Biochemist: What surface of the target does the binder cover?

Structural biologist: Mostly the beta strands of a single-stranded DNA-binding protein from Eubacteriales, where aromatic side chains lie among polar and charged ones, plus some neighboring loops. All structures and binding outcomes here are computed, and none comes from an assay.

Biochemist: The target sequence is: MNCVSLVGRLTKDPELRYIPGSGTPVATFTIAIDRDYSKKDGTKDTDFIFIEVMGKTAEYVSSYITKGRLVSIQGSIRVDNYQDQSGERKNFTKVSAKRVKSLSSIKKSAIEEPEFQPIDDNDVPF

The starting binder, a 94-residue minibinder, is: GKSLRELLKEFIKYLKKILKKGANEELIEQAAAAAQEILQAEKGSDTLINFMYYKYAQFDYLAENGKDSKELIKTIKEIIEIAQEALDQLEKLQ

Predicted starting complex, target first:
């Protein structure tokens, strides 16, 4: 079982790209998650998690989710590897998101309007 | 447009200026623009470029939220190392 659930805020707007050949949309962004405890100097440690999203979810995220937005992420941990100049194996941990749900107010405001707003397929419960 | 190699060299240059002169708005904006162009020019999901951009997003957030100079300097040095590794690997393919 490889499953992770995260709640955090985007550090920057998502970056949308398209894979050569297939044209598959890929969106990437980083979320910040503050830890519950302050350090001795009164600051809090923050965890930064790289999120990668493919397909329709990528287009939704890039169109509707911006810097500072609070989101719920459901996906899986992926560990990518590369080898540096010295031959040492290095890794980079990311989350491959299957679900991205906005917890912030722009979508909430649209829901309160009388007319239907388009909803991304990824808003379906999993 | 500029090659991925040229973009990486420019990005490293701006980061080194930030290390030497401190983080000011103009240098941060120049570095941010270079990082975004690198990500778009790569055209995929290159692990090293994604890792570089992830670390830069960390730096940008920490700088904006008032983190101390020591942590910012450490993070910039890490970004430079990753970007230099990406540049070195790109040059091997030639």
């Amino acid at each position: 079982m490889n499953c992770v659930s995260l709640v955090g805020r985007l550090t920057k707007d998502p970056e949308l790209r398209y894979i050569p050949g297939s044209g598959t949309p890929v969106a990437t962004f980083t979320i910040a998650i503050d830890r519950d405890y302050s350090k001795k100097d009164g600051t809090k440690d923050t965890d930064f998690i790289f999120i990668e999203v493919m397909g329709k979810t990528a287009e939704y995220v890039s169109s509707y989710i911006t810097k500072g937005r609070l989101v719920s992420i459901q996906g899986s941990i992926r560990v990518d590897n590369y080898q540096d100049q010295s031959g040492e194996r290095k890794n980079f941990t990311k989350v491959s998101a299957k679900r991205v749900k906005s917890l912030s107010s722009i979508k909430k405001s649209a829901i309160e309007e009388p007319e239907f707003q388009p909803i991304d397929d990824n808003d379906v419960p999993f | 447009g500029k090659s991925l190699r040229e973009l990486l060299k420019e990005f490293i240059k701006y980061l080194k200026k930030i290390l030497k002169k401190g983080a000011n708005e103009e240098l941060i904006e120049q570095a941010a623009a270079a990082a975004q162009e690198i990500l778009q020019a790569e055209k995929g999901s290159d692990t090293l470029i994604n890792f570089m951009y992830y670390k830069y997003a960390q730096f940008d957030y920490l700088a904006e939220n008032g983190k101390d100079s020591k942590e910012l300097i450490k993070t910039i040095k890490e970004i430079i190392e990753i970007a230099q590794e990406a540049l070195d690997q790109l040059e091997k393919l030639q």

Each candidate makes one mutation in the current lead, initially this design. What does Asn50 to Ser do, in helix 3?

Structural biologist: Predicted affinity falls. Asn50 hydrogen-bonds to the target's Arg17 and rests against its Phe50. With serine, the binder has no reliable placement, perhaps because the shorter side chain cannot reach both partners.

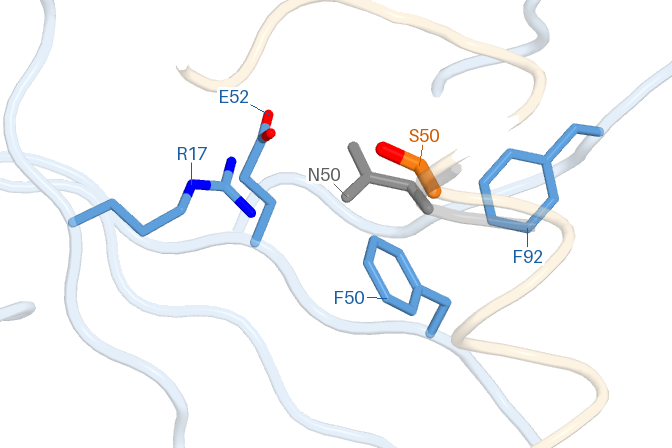
Asn50 to Ser near target Arg17 and Phe50, with the old side chain gray, the new one orange and target residues blue. These views use one predicted model apiece and draw its polar contacts as dashes; the text follows the consensus of the predictions, so the two can differ.

Biochemist: And Gln58 to Phe, on the same helix?

Structural biologist: It is predicted to destabilize the complex severely. Gln58 lies against the target's Phe48. Two aromatic rings can pair well, but this complex cannot be modelled with confidence, so the rigid ring may not fit.

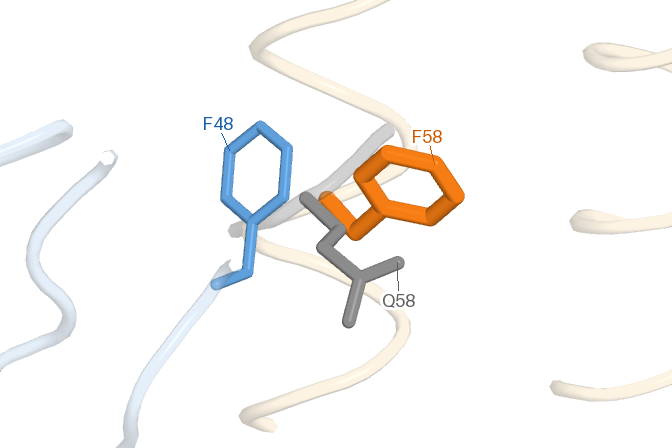
Gln58 to Phe beside target Phe48.

Biochemist: What about Leu39 to Gln, in helix 2?

Structural biologist: Predicted binding is reduced. Leucine touches the target's Glu15 and Arg17, while glutamine touches only Glu15, and the binder's Tyr53 loses its hydrogen bond to that glutamate. A nonpolar group probably suits the carbon stems of these charged residues better.

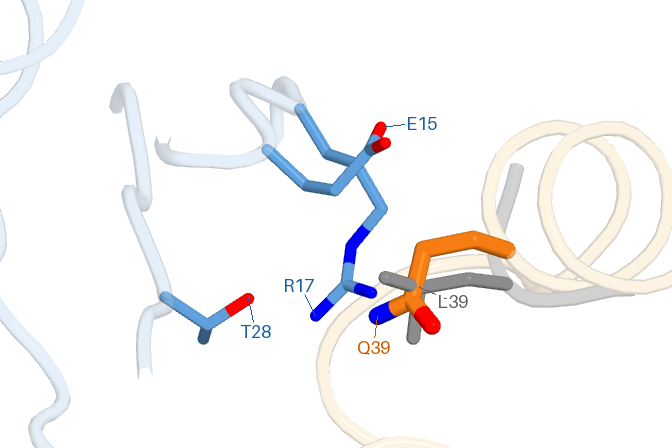
Leu39 to Gln with target Glu15, Arg17 and Thr28.

Biochemist: How does Ala57 to Trp fare, in helix 3?

Structural biologist: Predicted affinity falls sharply. Alanine only grazes the target's Thr11, Lys12 and Thr30, which might suggest a gap to fill. Tryptophan leaves the binding arrangement uncertain, so any gap is probably too small for it.

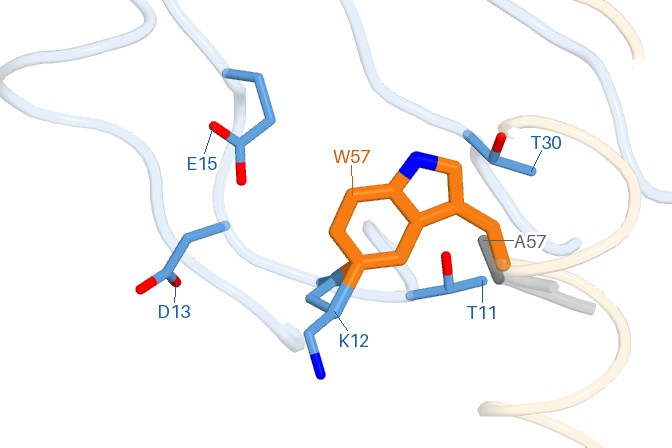
Ala57 to Trp near target Thr11, Lys12 and Thr30.

Biochemist: What happens with Gln58 to Leu?

Structural biologist: That candidate is predicted to bind far more weakly, with no dependable model of the complex. Neither hydrophobic replacement stands in for glutamine against the target's Phe48, suggesting that its unbranched shape or polar tip matters.

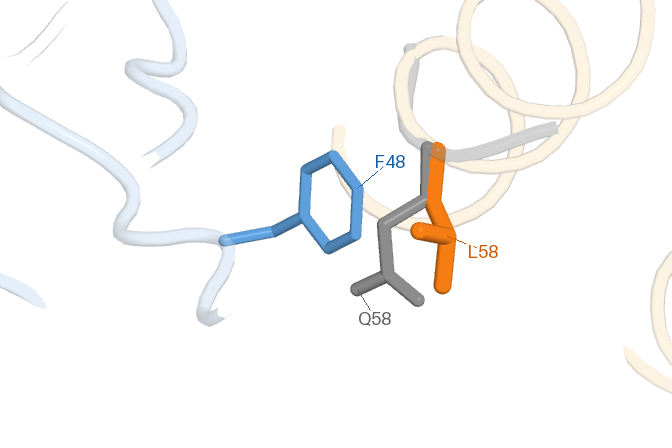
Gln58 to Leu beside target Phe48.

Biochemist: And Tyr61 to Gly, further along helix 3?

Structural biologist: It is computed to be highly unfavorable. Tyrosine covers the target's Thr11, Ala32 and Phe48, and without it the binder's position is unresolved. Glycine offers no side chain for that patch and may also loosen the helix.

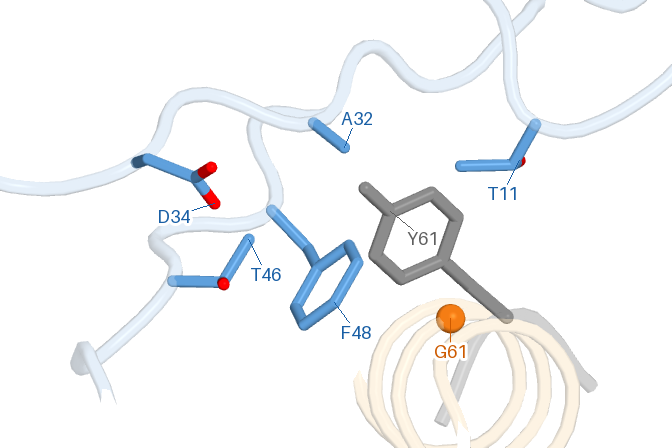
Tyr61 to Gly with target Thr11, Ala32 and Phe48.

Biochemist: What does Glu85 to Leu do, in helix 4?

Structural biologist: Predicted binding is essentially unchanged. Both residues contact the target's Asp84 and Gln85, and leucine also reaches its Tyr82. However, glutamate's hydrogen bond to the target's Gln85 backbone goes, as does one from the binder's Gln89 to the target's Gln83 backbone. The gain and losses may cancel, and the mutation is not kept.

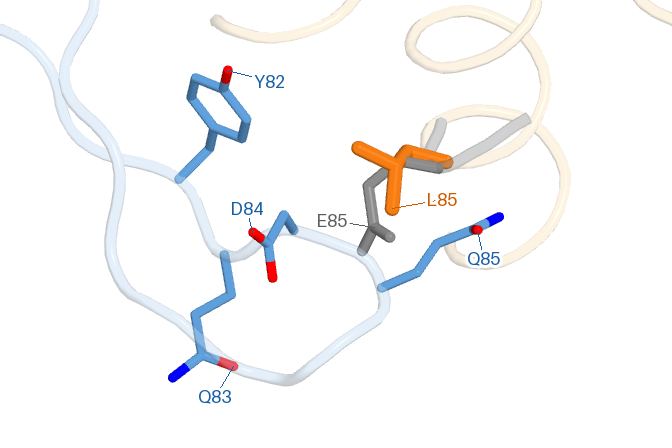
Glu85 to Leu near target Tyr82, Asp84 and Gln85.

Biochemist: What about Lys43 to Arg, in the loop after helix 2?

Structural biologist: Predicted affinity holds about level, so lysine stays. It leans on the target's Pro20, whereas arginine just brushes Pro20 and Tyr18. The charge is preserved, and that packing seems to contribute little.

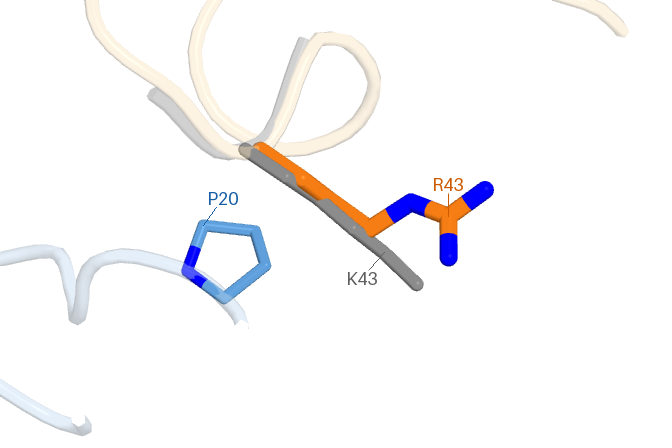
Lys43 to Arg beside target Pro20.

Biochemist: And its neighbor, Gly44 to Glu?

Structural biologist: Predicted binding hardly moves. Glycine's backbone hydrogen-bonds to the target's Arg17, while glutamate only skims that residue and forms no salt bridge. The binder's Ser45 gains a hydrogen bond to the target's Glu52, possibly compensating. The current lead keeps glycine.

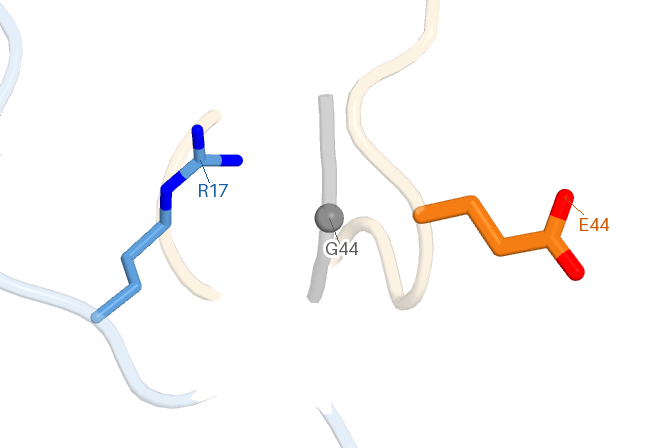
Gly44 to Glu beside target Arg17.

Biochemist: How does Tyr61 to Met turn out?

Structural biologist: Predicted affinity falls steeply, and no convincing complex emerges. Methionine is sizable and hydrophobic, but like glycine it lacks the flat ring that the patch of target Thr11, Ala32 and Phe48 appears to need.

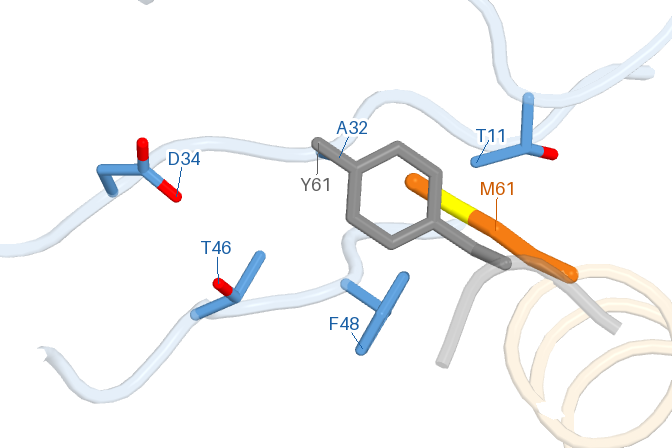
Tyr61 to Met with target Thr11, Ala32 and Phe48.

Biochemist: And Ala57 to Phe?

Structural biologist: It is predicted to destabilize the complex greatly. As with tryptophan, the binder cannot be placed reliably. A ring probably crowds the target's Thr11, Lys12 and Thr30, where alanine's methyl group fits with only light contact.

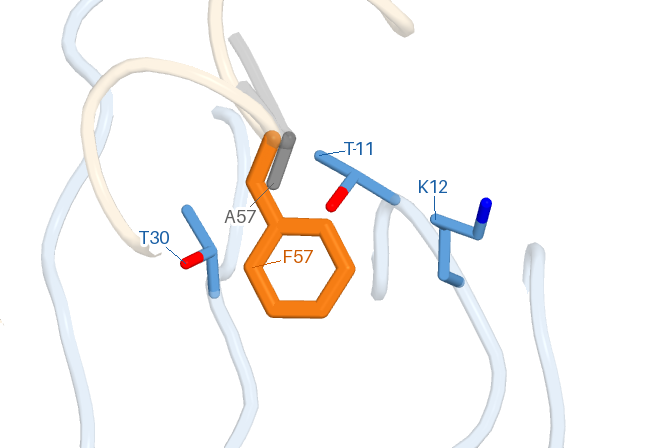
Ala57 to Phe near target Thr11, Lys12 and Thr30.

Biochemist: What comes of Asn50 to Ile?

Structural biologist: Predicted binding is greatly reduced, and the arrangement is again in doubt. Isoleucine might pack on the target's Phe50, but its side chain cannot hydrogen-bond to Arg17 there. Together with serine, it suggests this position needs both asparagine's reach and its polarity.

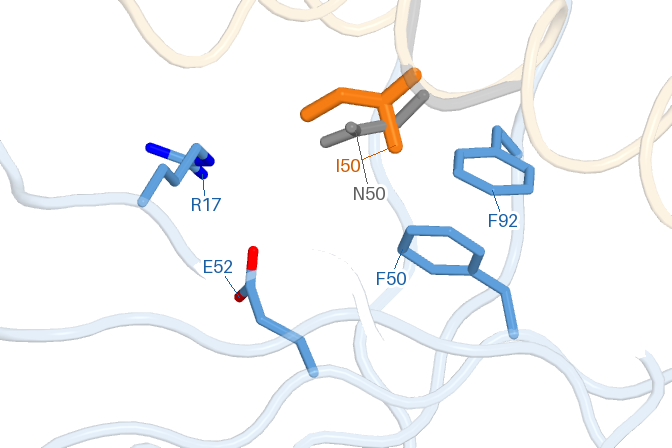
Asn50 to Ile near target Arg17 and Phe50.

Biochemist: What about Tyr54 to Ala, in the middle of helix 3?

Structural biologist: The candidate is predicted to bind more weakly. Tyrosine packs against the target's Thr30, Phe48, Ile49, Phe50 and Phe92, and hydrogen-bonds to the Phe48 backbone. Alanine retains just the contacts with Phe50 and Phe92, probably leaving the site underfilled.

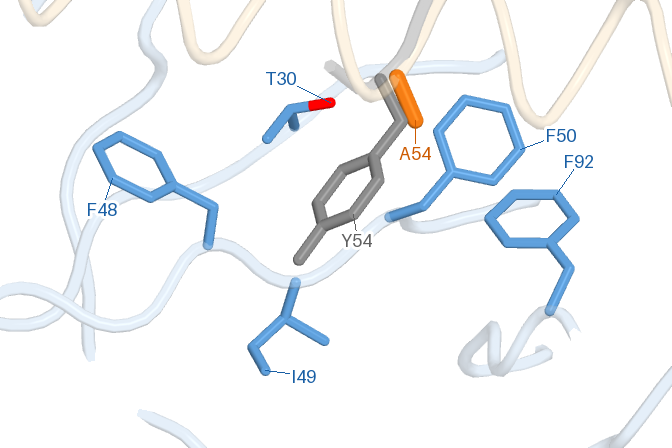
Tyr54 to Ala among target Thr30, Phe48, Ile49, Phe50 and Phe92.

Biochemist: And Tyr54 to His?

Structural biologist: Predicted affinity rises markedly, and this becomes the current lead. Histidine keeps tyrosine's packing partners and backbone hydrogen bond, and adds a hydrogen bond to the target's Thr30. The binder's Ala57 now also packs against the target's Lys12 and Thr30. The smaller, polar ring may let the helix sit closer.

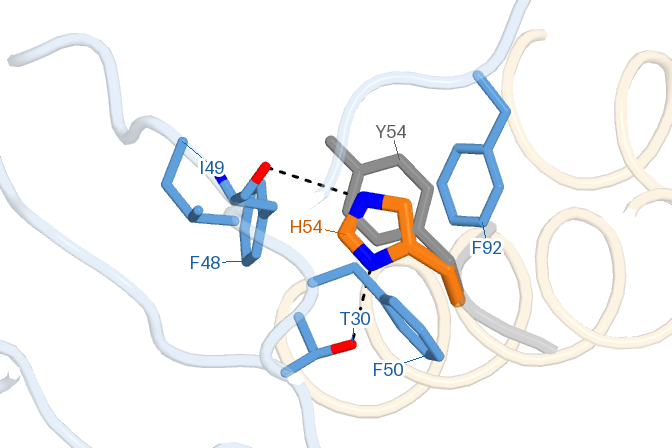
Tyr54 to His among target Thr30, Phe48, Ile49, Phe50 and Phe92.

Biochemist: With His54 in place, what does Ser45 to Asn do, in the loop before helix 3?

Structural biologist: Predicted binding is improved, so the current lead now carries both mutations. Serine has no lasting contact, while the longer asparagine hydrogen-bonds to the target's Glu52, although the binder's Gln36 stops packing against the target's Glu15. The new bond is a plausible cause, though a similar one brought no net gain alongside Gly44 to Glu.

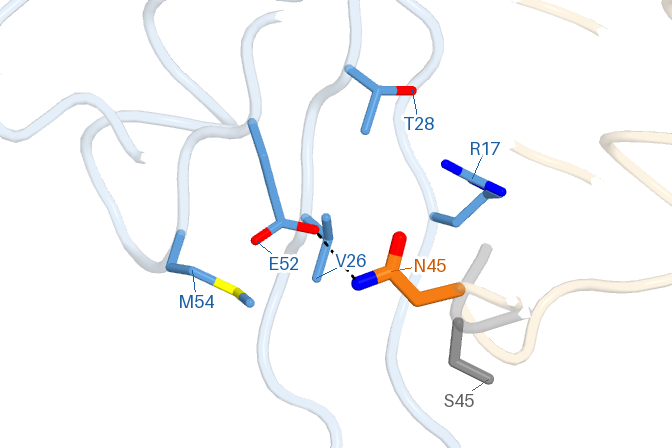
Ser45 to Asn near target Arg17, Glu52 and Met54.

Biochemist: And Glu81 to Asp, in helix 4?

Structural biologist: It is computed to be roughly neutral and is not carried forward. Neither residue steadily touches the target. Elsewhere, the binder's Gln36 regains its packing on the target's Glu15, and the binder's Glu42 loses its salt bridge to the target's Arg17. The contacts do not explain these distant shifts.

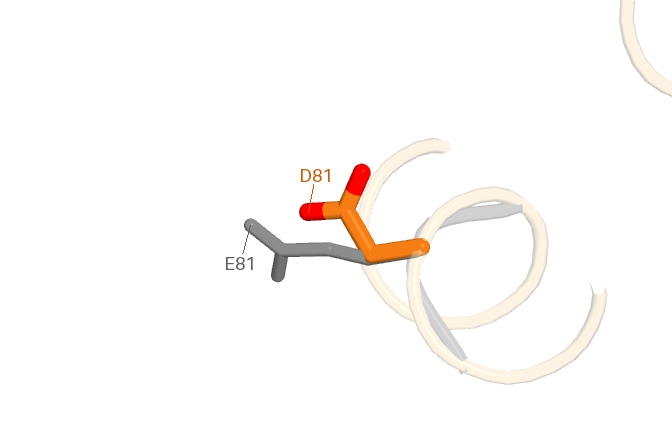
Glu81 to Asp, with no target residue close enough to draw.

Biochemist: What does His54 to Leu do?

Structural biologist: Predicted affinity falls a long way. Leucine still touches the target's Thr30, Phe48, Phe50 and Phe92, but loses the Ile49 contact and the hydrogen bond to Thr30. The binder's Ala57 also parts from the target's Lys12. Added packing by the binder's Gln36 and Asn50, on target Glu15 and Phe92 respectively, does not make up for this. Hydrophobic bulk alone seems insufficient here.

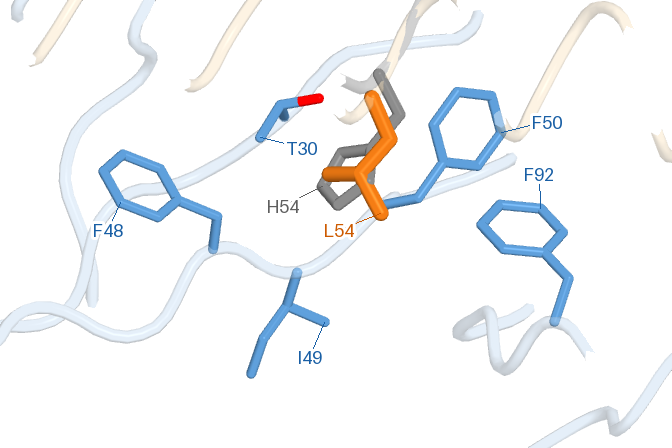
His54 to Leu among target Thr30, Phe48, Ile49, Phe50 and Phe92.

Biochemist: Which design comes out best overall?

Structural biologist: The one with Tyr54 to His and Ser45 to Asn. It is predicted to bind far more tightly than the starting design, with a confidently modelled interface.

Its sequence is: GKSLRELLKEFIKYLKKILKKGANEELIEQAAAAAQEILQAEKGNDTLINFMYHKYAQFDYLAENGKDSKELIKTIKEIIEIAQEALDQLEKLQ

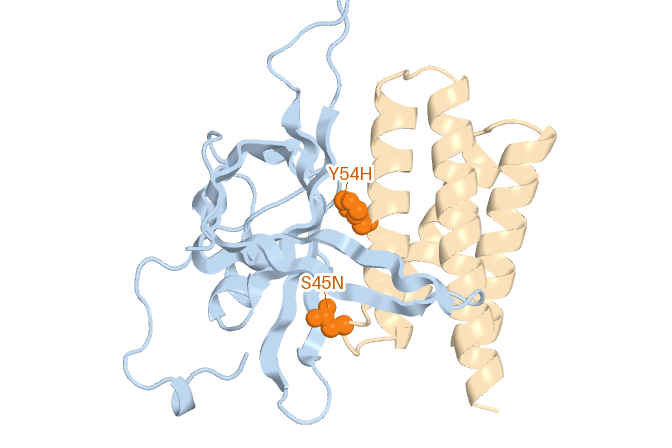
The final complex, with the target pale blue, the binder pale orange and the side chains of His54 and Asn45 as orange spheres.

Biochemist: So what does this target want from a binder?

Structural biologist: The predictions favor a helix lying closely across the target's Phe48, Phe50 and Phe92. On the binder, that means a compact polar ring, histidine, at 54 to pack there and hydrogen-bond to target Thr30. It also means tyrosine at 61 and glutamine at 58 against target Phe48, and a small residue at 57. Binder asparagines at 50 and 45 supply hydrogen bonds to target Arg17 and Glu52, while leucine at 39 rests on target Glu15 and Arg17.

Binder positions 43, 44, 81 and 85 tolerate the mutations tried, without predicted gain. The predictions argue against large rings at 57, leucine or phenylalanine at 58, removing the ring at 54 or 61, glutamine at 39, and shortening the side chain at 50 or making it nonpolar.